# A minibinder against a Rhodohalobacter bacilliredoxin

The binder covered a surface of the BrxA/BrxB family bacilliredoxin from Rhodohalobacter made up of a helix, a strand and neighbouring loops. The helix and strand presented a hydrophobic patch edged with charged side chains, and one loop added a tyrosine and a proline. All structures and changes in binding described here were predicted by computer, not observed in experiments.

Target sequence: MQFGFGVGPDTSWMRKELTDIGVEELKTPEDVDRAMKEYNNGTMLMAINSVCGCAAGNARPGLGIALENVEEKPDHLVTVFAGQDKEATARAREYFSEYPPSSPAFAFFVDGEIKAMIPRHRIEGRTKQEVAQDLEMVFEAFIKEKQQKD

Starting binder sequence: MLSAAERRRRFRAFKRLFARYVREWRERGHSRAAIARLLDFFLDNGRYRFRRHVDSEAALEELIRELEAEAEALLRQ

This is the structural model for those sequences.
């Protein structure tokens, strides 16, 4: 049966590619606020999802590869969908306003503080393996930092 | 928009973080190539992050030149 009969939101598979690998969708500003409060002790990766081809070809597959390759994953994986869940996306960007808006992108937080972004210019024109390499580098740098503090 | 003093303070903090992670990666046995990739990533993040907080492209390039010099010094160690 067609999802969203008469509406045809092609974006459902783009969401599924992330939820299938354990990424929690934040669809409202309230979802974003809740996540930022609940996940502010530990590590969190936020994927800024997008309908663009480089999200489909590079960003989402690159995250999948990175999660398969690493021994230690972020404690929490979340996503906002730029252009689709516009209010949630705008709210999320308020938490890392020192960085320009970008989509697709990844934002990495330690104890509720933004530490790094992988913006569109490091995704578009790169392979999914190169995107995974950036993600693995960020995980290696910042997850070990948290373990050292404990 | 950050004041000049606040921008300089944040830039110094970013440089310290940069140097710390390179040092830690050396201690963990990462290759020179991996460390160069980490430095390239932090240079790019610095350019991306600080673009909104400078008045001109020339001001941004001056900050990035400072980071590039730091990166080169770190690679020579």
């Amino acid at each position: 049966m067609q999802f969203g009969f008469g509406v045809g939101p092609d974006t459902s598979w783009m969401r599924k590619e992330l939820t299938d690998i354990g990424v929690e969708e934040l669809k409202t500003p309230e979802d974003v606020d809740r996540a930022m409060k609940e996940y502010n002790n530990g590590t969190m990766l936020m994927a800024i999802n997008s309908v663009c081809g480089c999200a489909a070809g590079n960003a989402r597959p690159g995250l999948g590869i990175a999660l398969e390759n690493v021994e230690e994953k972020p404690d929490h994986l979340v996503t906002v969908f730029a252009g689709q869940d516009k209010e949630a996306t705008a709210r999320a960007r308020e938490y890392f306003s020192e960085y320009p808006p970008s989509s697709p992108a990844f934002a990495f937080f330690v104890d509720g503080e933004i530490k790094a972004m992988i913006p569109r210019h490091r995704i578009e024109g790169r392979t999914k393996q190169e995107v995974a390499q950036d993600l693995e580098m960020v995980f290696e740098a910042f997850i070990k930092e948290k373990q050292q503090k404990d | 928009m950050l004041s000049a003093a606040e921008r300089r303070r944040r830039f110094r903090a970013f440089k310290r973080l940069f140097a710390r992670y390179v040092r830690e990666w050396r201690e963990r046995g990462h290759s020179r190539a991996a460390i160069a990739r980490l430095l390239d990533f932090f240079l790019d993040n610095g350019r991306y992050r600080f673009r909104r907080h400078v008045d001109s492209e020339a001001a941004l390039e001056e900050l990035i030149r400072e980071l590039e010099a730091e990166a080169e010094a770190l690679l020579r160690q």

The 77-residue binder laid its first helix against the target helix around Met137 to Glu145. Its second helix reached the target strand at Ala116 to Ile118 and the loops holding Tyr99 and Arg122. Every residue numbered 97 or higher below belongs to the target, and the rest belong to the binder. Each trial was made from, and compared with, the parent sequence, meaning the best design up to that point.

## 1. Trp25 to Val

Trp25, in the binder's first helix, rested against the target's Met137 and Glu140. Replacing it with Val had a neutral predicted effect, and the edit was not kept. Val25 touched Ala141 instead, while the binder's Arg20 and Arg28 lost their salt bridges. A large ring here appeared dispensable in the starting design.

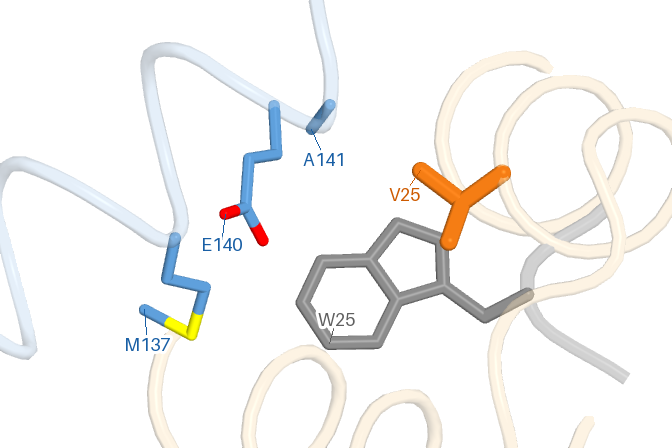
Trp25 to Val, with the old side chain in gray, the new one in orange, and target Met137, Glu140 and Ala141 in blue. Only one of the repeated predictions is pictured each time, with dashes for its possible hydrogen bonds; only those that persist from model to model count as bonds in the text.

## 2. Trp25 to Phe, Phe41 to Trp and Phe42 to Val

This trial combined Trp25 to Phe with Phe41 to Trp and Phe42 to Val in the second helix. Phe41 had sat among the target's Ala116, Ile118, Arg122, Met137 and Val138, and Phe42 against Phe142. The predicted effect was negative. Phe25 added Ala141, Trp41 reached Asp134 but left Ala116 and Met137, and Val42 only grazed Phe142. A poorer fit to the hydrophobic patch was plausible, though no single edit could be blamed.

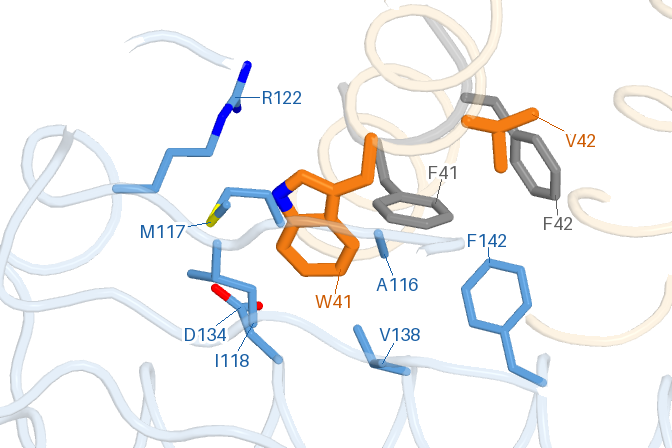
Phe41 to Trp and Phe42 to Val near target Ile118, Val138 and Phe142, with the old binder laid onto the new pose.

## 3. Asp44 to Asn

In the second helix, Asp44 hydrogen-bonded to the target's His121 and formed a salt bridge with Arg122. Changing it to Asn, similar in shape but uncharged, had a negative predicted effect. Asn44 kept only a faint contact with Arg122, suggesting that the carboxylate had helped hold this loop.

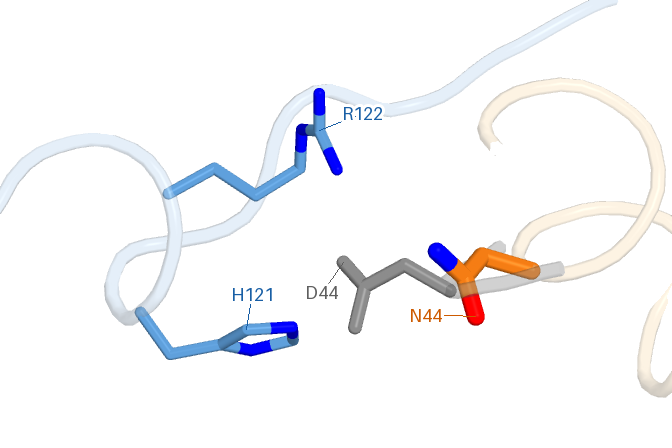
Asp44 to Asn beside target His121 and Arg122.

## 4. Arg49 to His

Further along the second helix, Arg49 lay against the target's Glu98 and Tyr99, pairing its charge with Glu98. With His in its place, the predicted effect was neutral and the parent sequence stood. His49 touched both residues without the salt bridge, so that charge pair probably contributed little.

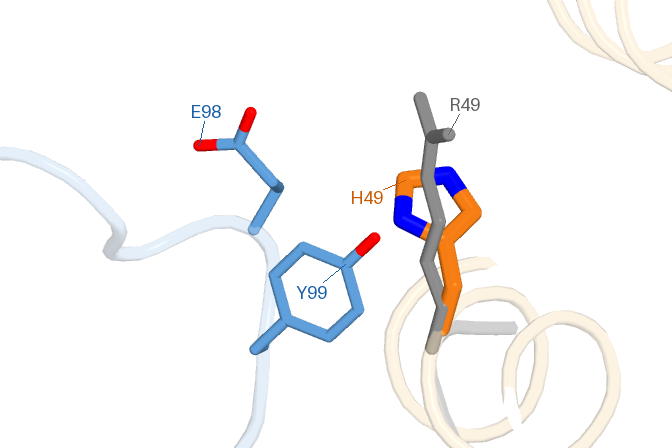
Arg49 to His beside target Glu98 and Tyr99.

## 5. Arg49 to Ile

The same Arg49, next to the target's Glu98 and Tyr99, was changed to Ile. The predicted effect was positive, and this design became the parent sequence. Ile49 leaned on Tyr99 alone, and the binder's Phe42 gained contact with Ala116. A compact hydrophobic side chain may have suited the tyrosine ring better than a polar one.

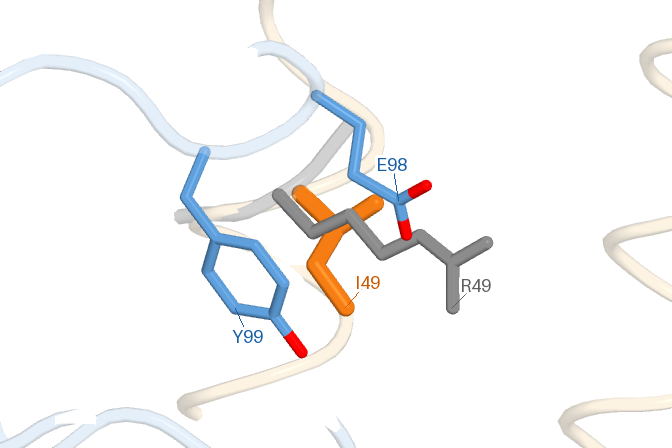
Arg49 to Ile beside target Glu98 and Tyr99.

## 6. Asp44 to Glu

Asp44, still bonded to the target's His121 and Arg122, was lengthened by one carbon to Glu. This had a negative predicted effect. Glu44 kept the hydrogen bond and salt bridge, but fitted less closely against His121, and the binder shifted. Together with the Asn result, this suggested that both charge and reach mattered in this arrangement.

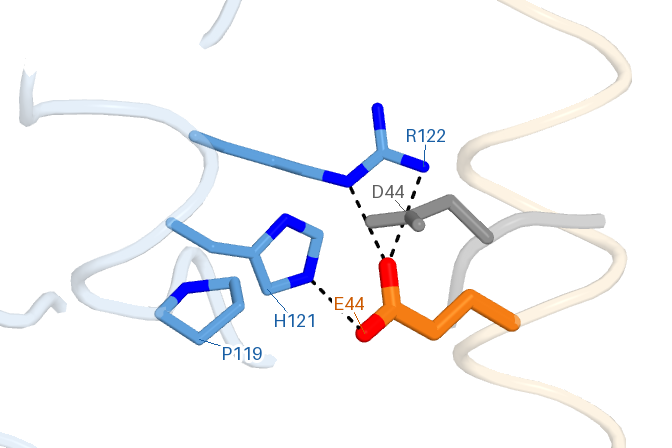
Asp44 to Glu near target Pro119, His121 and Arg122.

## 7. Asn45 to Val

Asn45, in the second helix, hydrogen-bonded to the backbone of Met117 in the target strand. The predicted effect of substituting Val was strongly negative, and the binder could no longer be placed reliably on the target. A valine side chain cannot form that hydrogen bond, which was a likely cause.

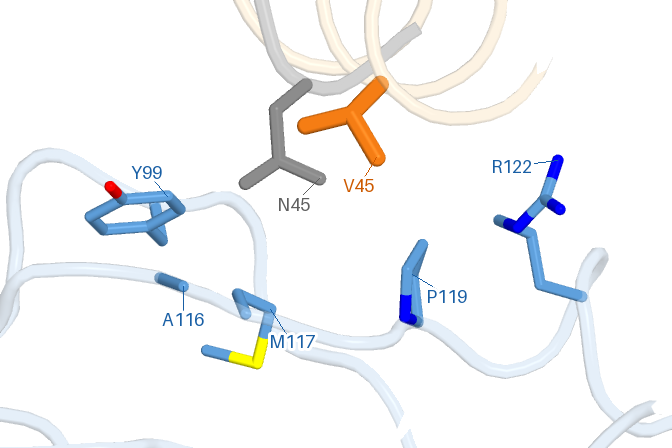
Asn45 to Val, shown with target Tyr99, Ala116 and Met117.

## 8. Asn45 to Met

Asn45, the partner of the target's Met117 backbone, was next replaced with the flexible Met. The predicted effect was negative. Met45 touched Ala116, but the backbone bond was gone and the binder's Phe42 lost its own contact with Ala116. Nonpolar contact apparently did not make up for the polar link.

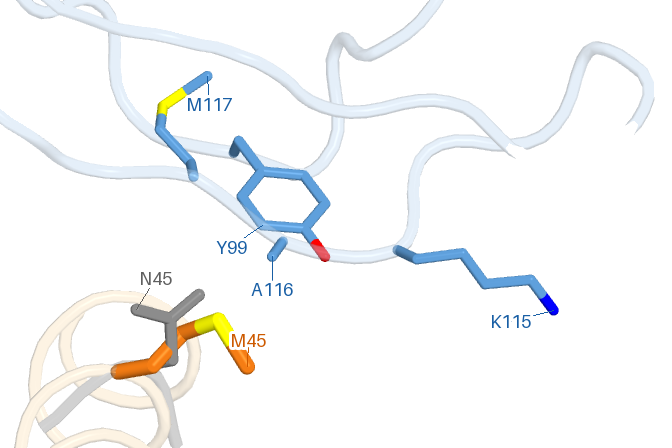
Asn45 to Met near target Tyr99, Lys115, Ala116 and Met117.

## 9. Ile49 to Val

Ile49, resting on the target's Tyr99, was shortened to Val. Removing that one carbon had a negative predicted effect. Val49 still touched Tyr99, so the contacts did not explain the difference, although the smaller side chain may have buried less surface.

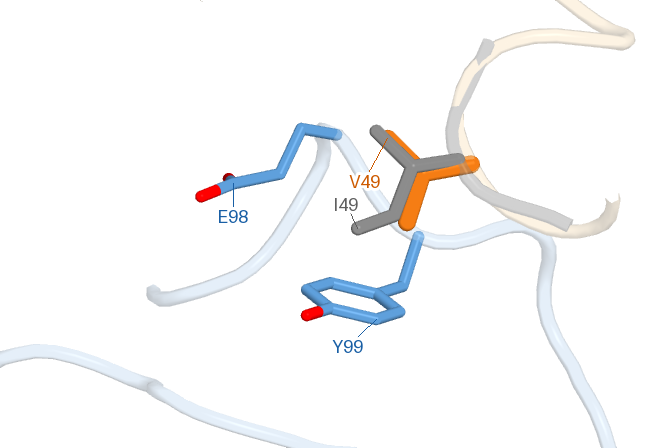
Ile49 to Val beside target Glu98 and Tyr99.

## 10. Phe41 to Val

Phe41 spanned the target's strand and helix, touching Ala116, Ile118, Arg122, Asp134, Met137 and Val138. When it became Val, the predicted effect was neutral, and Phe was retained. Val41 only brushed the patch, but the binder's Arg37 gained contact with Met137, and Asp40 and Asp44 engaged Arg122 more closely. These gains may have offset the missing ring.

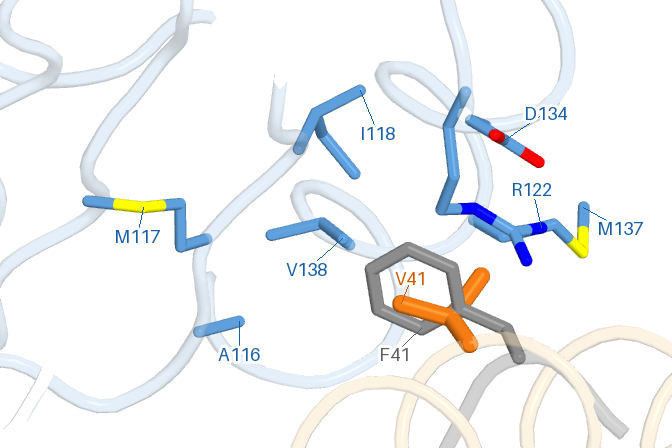
Phe41 to Val among target Ala116, Ile118, Arg122, Met137 and Val138.

## 11. Tyr48 to Lys

Tyr48, in the second helix, nestled among the target's Tyr99, Pro100, Met117, Pro119 and His121 and hydrogen-bonded to the Pro100 backbone. Exchanging it for Lys produced a large negative predicted effect. No dependable model of the complex emerged. A slender, charged chain was probably a poor substitute for a broad ring among these largely nonpolar neighbours.

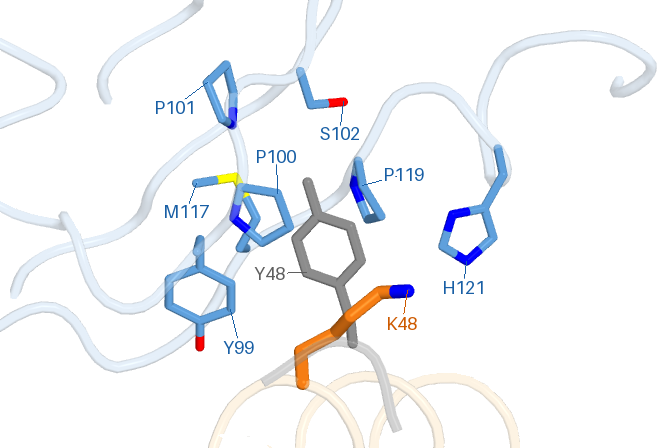
Tyr48 to Lys, shown with target Tyr99, Pro100, Met117, Pro119 and His121.

## 12. Arg28 to Lys, Phe41 to Glu and Arg52 to Tyr

The edits were Arg28 to Lys, Phe41 to Glu and Arg52 to Tyr. Arg28 had bonded to the target's Glu140, Phe41 had covered the hydrophobic patch, and Arg52 had touched Pro100 and bonded to the Ser97 and Tyr99 backbone. Their joint predicted effect was strongly negative, leaving the binder's placement uncertain. Burying a charge at position 41 could have been costly, but that edit was not tested alone.

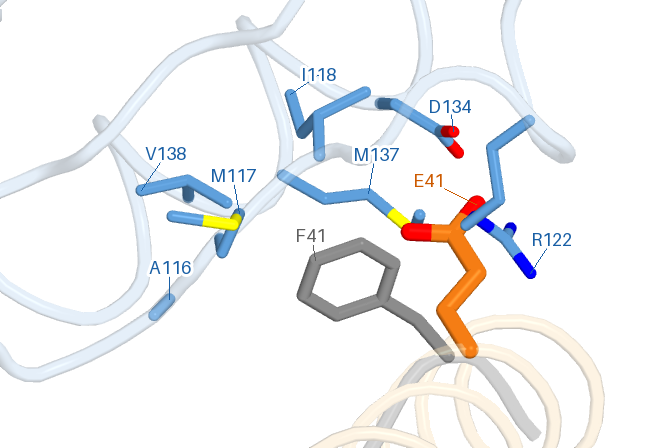
Phe41 to Glu near target Ile118, Arg122, Met137 and Val138, with the variant laid onto the earlier design's pose.

## 13. Asn45 to Tyr

Asn45, with its hydrogen bond to the target's Met117 backbone, was changed to Tyr. A strongly negative predicted effect followed, with no trustworthy bound arrangement. Tyrosine can form hydrogen bonds, but its hydroxyl sits at the end of a bulky ring and probably could not reproduce the short link to the strand.

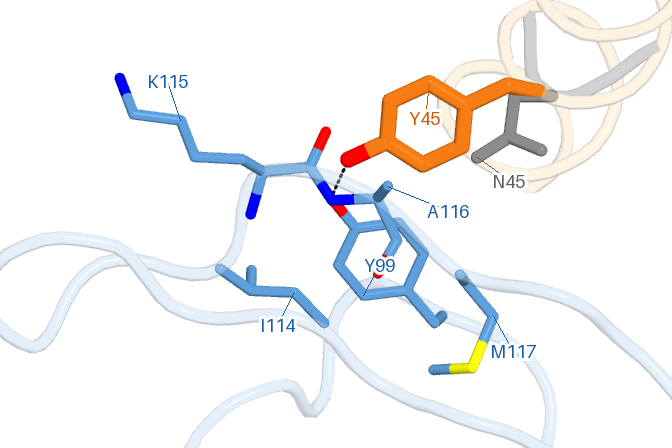
Asn45 to Tyr, shown with target Tyr99, Lys115, Ala116 and Met117.

## 14. Tyr21 to Leu, Glu24 to Ile and Leu38 to Glu

Tyr21 to Leu and Glu24 to Ile in the first helix accompanied Leu38 to Glu in the second. Tyr21 had touched the target's Phe142, Glu24 had skimmed Ala141, and Leu38 had met Met137. The predicted effect was positive, and all three edits entered the parent sequence.

The binder shifted, placing Leu21 on Ala141 and Ile24 lightly against Glu140, while Glu38 stayed on Met137. The binder's Leu17 now reached Ala141 and Phe142, and Arg20 bonded to the Ala141 backbone. The first helix may have seated better, but the contributions of the edits could not be separated.

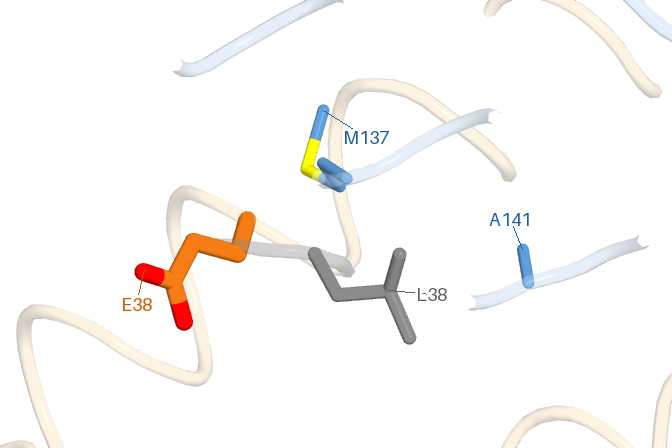
Leu38 to Glu near target Met137 and Ala141.

## 15. Ala13 to Leu, Phe41 to Tyr and Tyr48 to Leu

Ala13 to Leu, Phe41 to Tyr and Tyr48 to Leu came together. Ala13 had no persistent target contact, Phe41 occupied the hydrophobic patch, and Tyr48 lay along the target's Glu98, Tyr99 and Pro100. The combination had a strongly negative predicted effect, and its contacts could not be assigned reliably. A buried hydroxyl at position 41 and the loss of the ring at 48 were both possible causes.

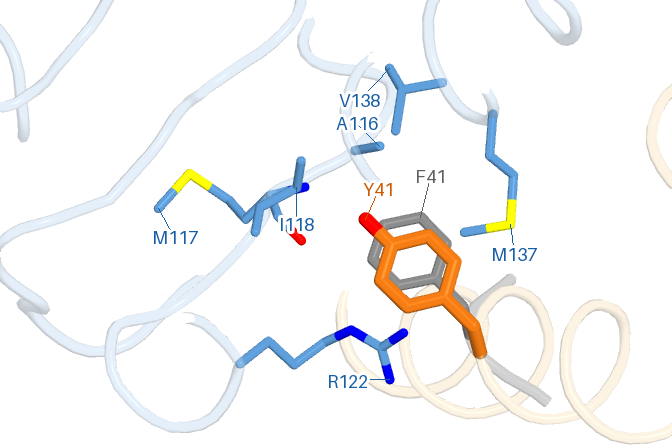
Phe41 to Tyr near target Ala116, Ile118, Met137 and Val138, with the variant laid onto the earlier design's pose.

## 16. Ile24 to Tyr, Glu38 to Tyr and Asn45 to Phe

Aromatic rings were introduced through Ile24 to Tyr, Glu38 to Tyr and Asn45 to Phe. Ile24 had grazed the target's Glu140, Glu38 had touched Met137, and Asn45 had hydrogen-bonded to Tyr99 and the Met117 backbone. The predicted effect was negative and large. In a shifted complex, Tyr24 met Glu140 and Lys144, Tyr38 met Met137, and Phe45 touched Tyr99, Ala116 and Met117 without hydrogen bonds. Losing Asn45 was a likely contributor, given the single edits there, though the others may have mattered too.

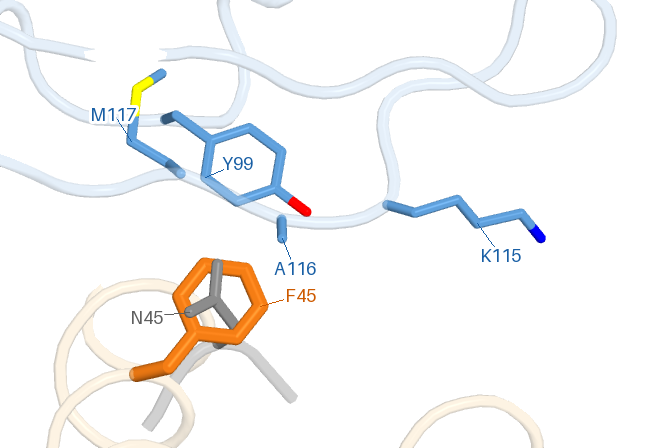
Asn45 to Phe near target Tyr99, Lys115, Ala116 and Met117.

## 17. His53 to Leu

His53, late in the second helix, made no lasting contact with the target at this stage. Changing it to Leu had a positive predicted effect, and the edit joined the parent sequence. Leu53 also stayed off the target, while the binder's distant Arg9 and Arg10 gained contacts with Glu113, and Arg9 approached the like-charged Lys115. Local contacts offered no explanation, so the benefit may have been indirect.

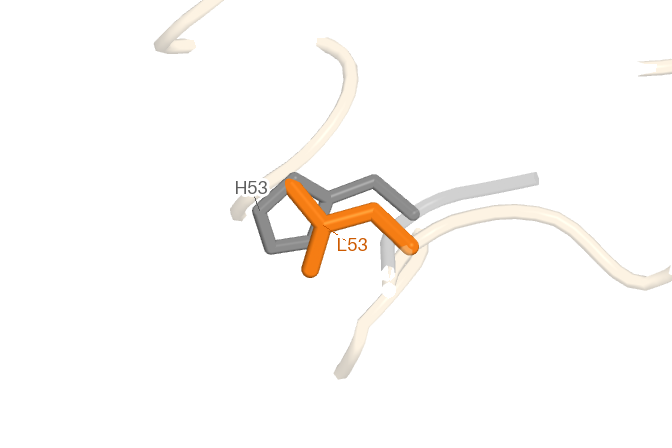
His53 to Leu, with no target residue close enough to be drawn.

## 18. Trp25 to Phe

Trp25 now hydrogen-bonded to the target's Glu140 as well as touching Met137. For Phe in its place, the predicted effect was strongly negative. Phe25 kept Met137 but lacked the ring nitrogen needed for the bond, the binder moved, and Arg9 lost its salt bridge to Glu113. Since Val had been tolerated before this hydrogen bond appeared, the importance of Trp probably depended on the newer arrangement.

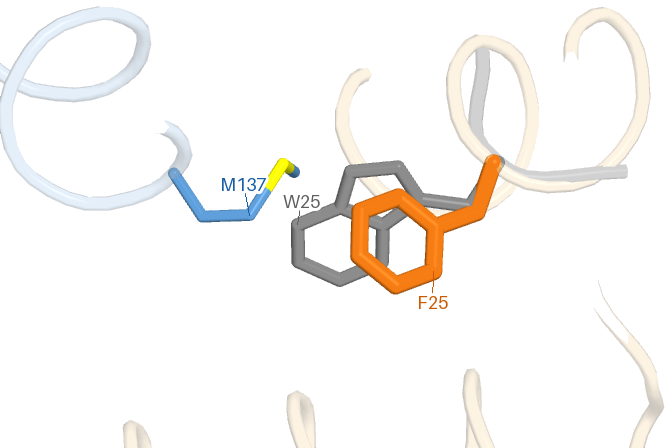
Trp25 to Phe beside target Met137, with the old binder laid onto the new pose.

## 19. Ala58 to Glu

Ala58, in the third helix and without a regular target partner, was changed to Glu. The predicted effect was neutral, and Ala stayed. Glu58 likewise found no partner, consistent with a position outside the interface.

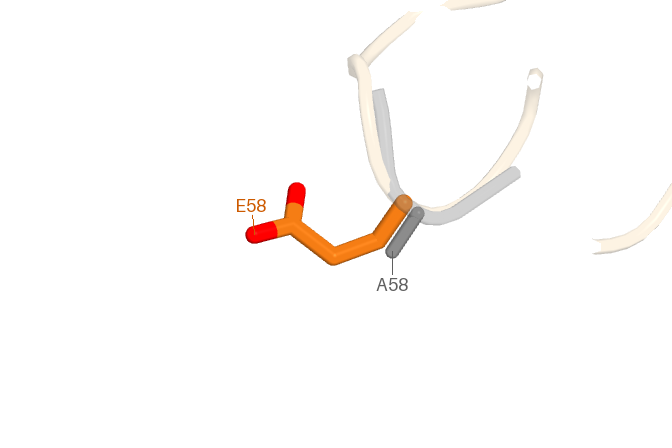
Ala58 to Glu, with no target residue near enough to be shown.

## The final design

The best design came from trial 17 and carried Tyr21 to Leu, Glu24 to Ile, Leu38 to Glu, Arg49 to Ile and His53 to Leu. Relative to the start, the predicted effect was strongly positive, and the interface was modelled with confidence.

Final binder sequence: MLSAAERRRRFRAFKRLFARLVRIWRERGHSRAAIARELDFFLDNGRYIFRRLVDSEAALEELIRELEAEAEALLRQ

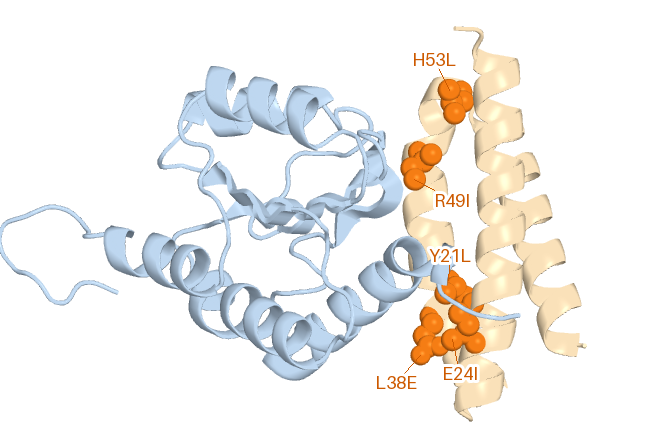
The final complex, with the target in pale blue, the binder in pale orange and side chains that differ from the start as orange spheres.

## What this target wanted from a binder

The predictions most clearly favored Asn at binder position 45, a small polar side chain bonded to the target's Met117 backbone. Beside it, they favored Tyr48 and Ile49 against the target's Tyr99 loop. Phe41 and Phe42 covered the hydrophobic patch, although Val was tolerated at 41. Trp, Glu and Tyr at 41 appeared only in unfavorable combinations.

Along the target helix, the preferred design placed Leu17 and Leu21 against Ala141, with Trp25 donating a hydrogen bond to Glu140 and Arg28 supplying the opposite charge. The binder's Arg9 and Arg10 paired with the target's Glu113, and Arg52 with Glu98, but no trial isolated those residues. Asp was preferred to Asn or Glu at 44 when tested, though it made no persistent contact in the final interface.

The predictions argued against hydrophobic or aromatic replacements for Asn45, Lys in place of Tyr48, shortening Ile49, and exchanging Trp25 for Phe once it bonded to Glu140. They also supported re-examining contacts whenever the binder shifts, because a position that tolerated an edit in one parent sequence could be sensitive in a later one.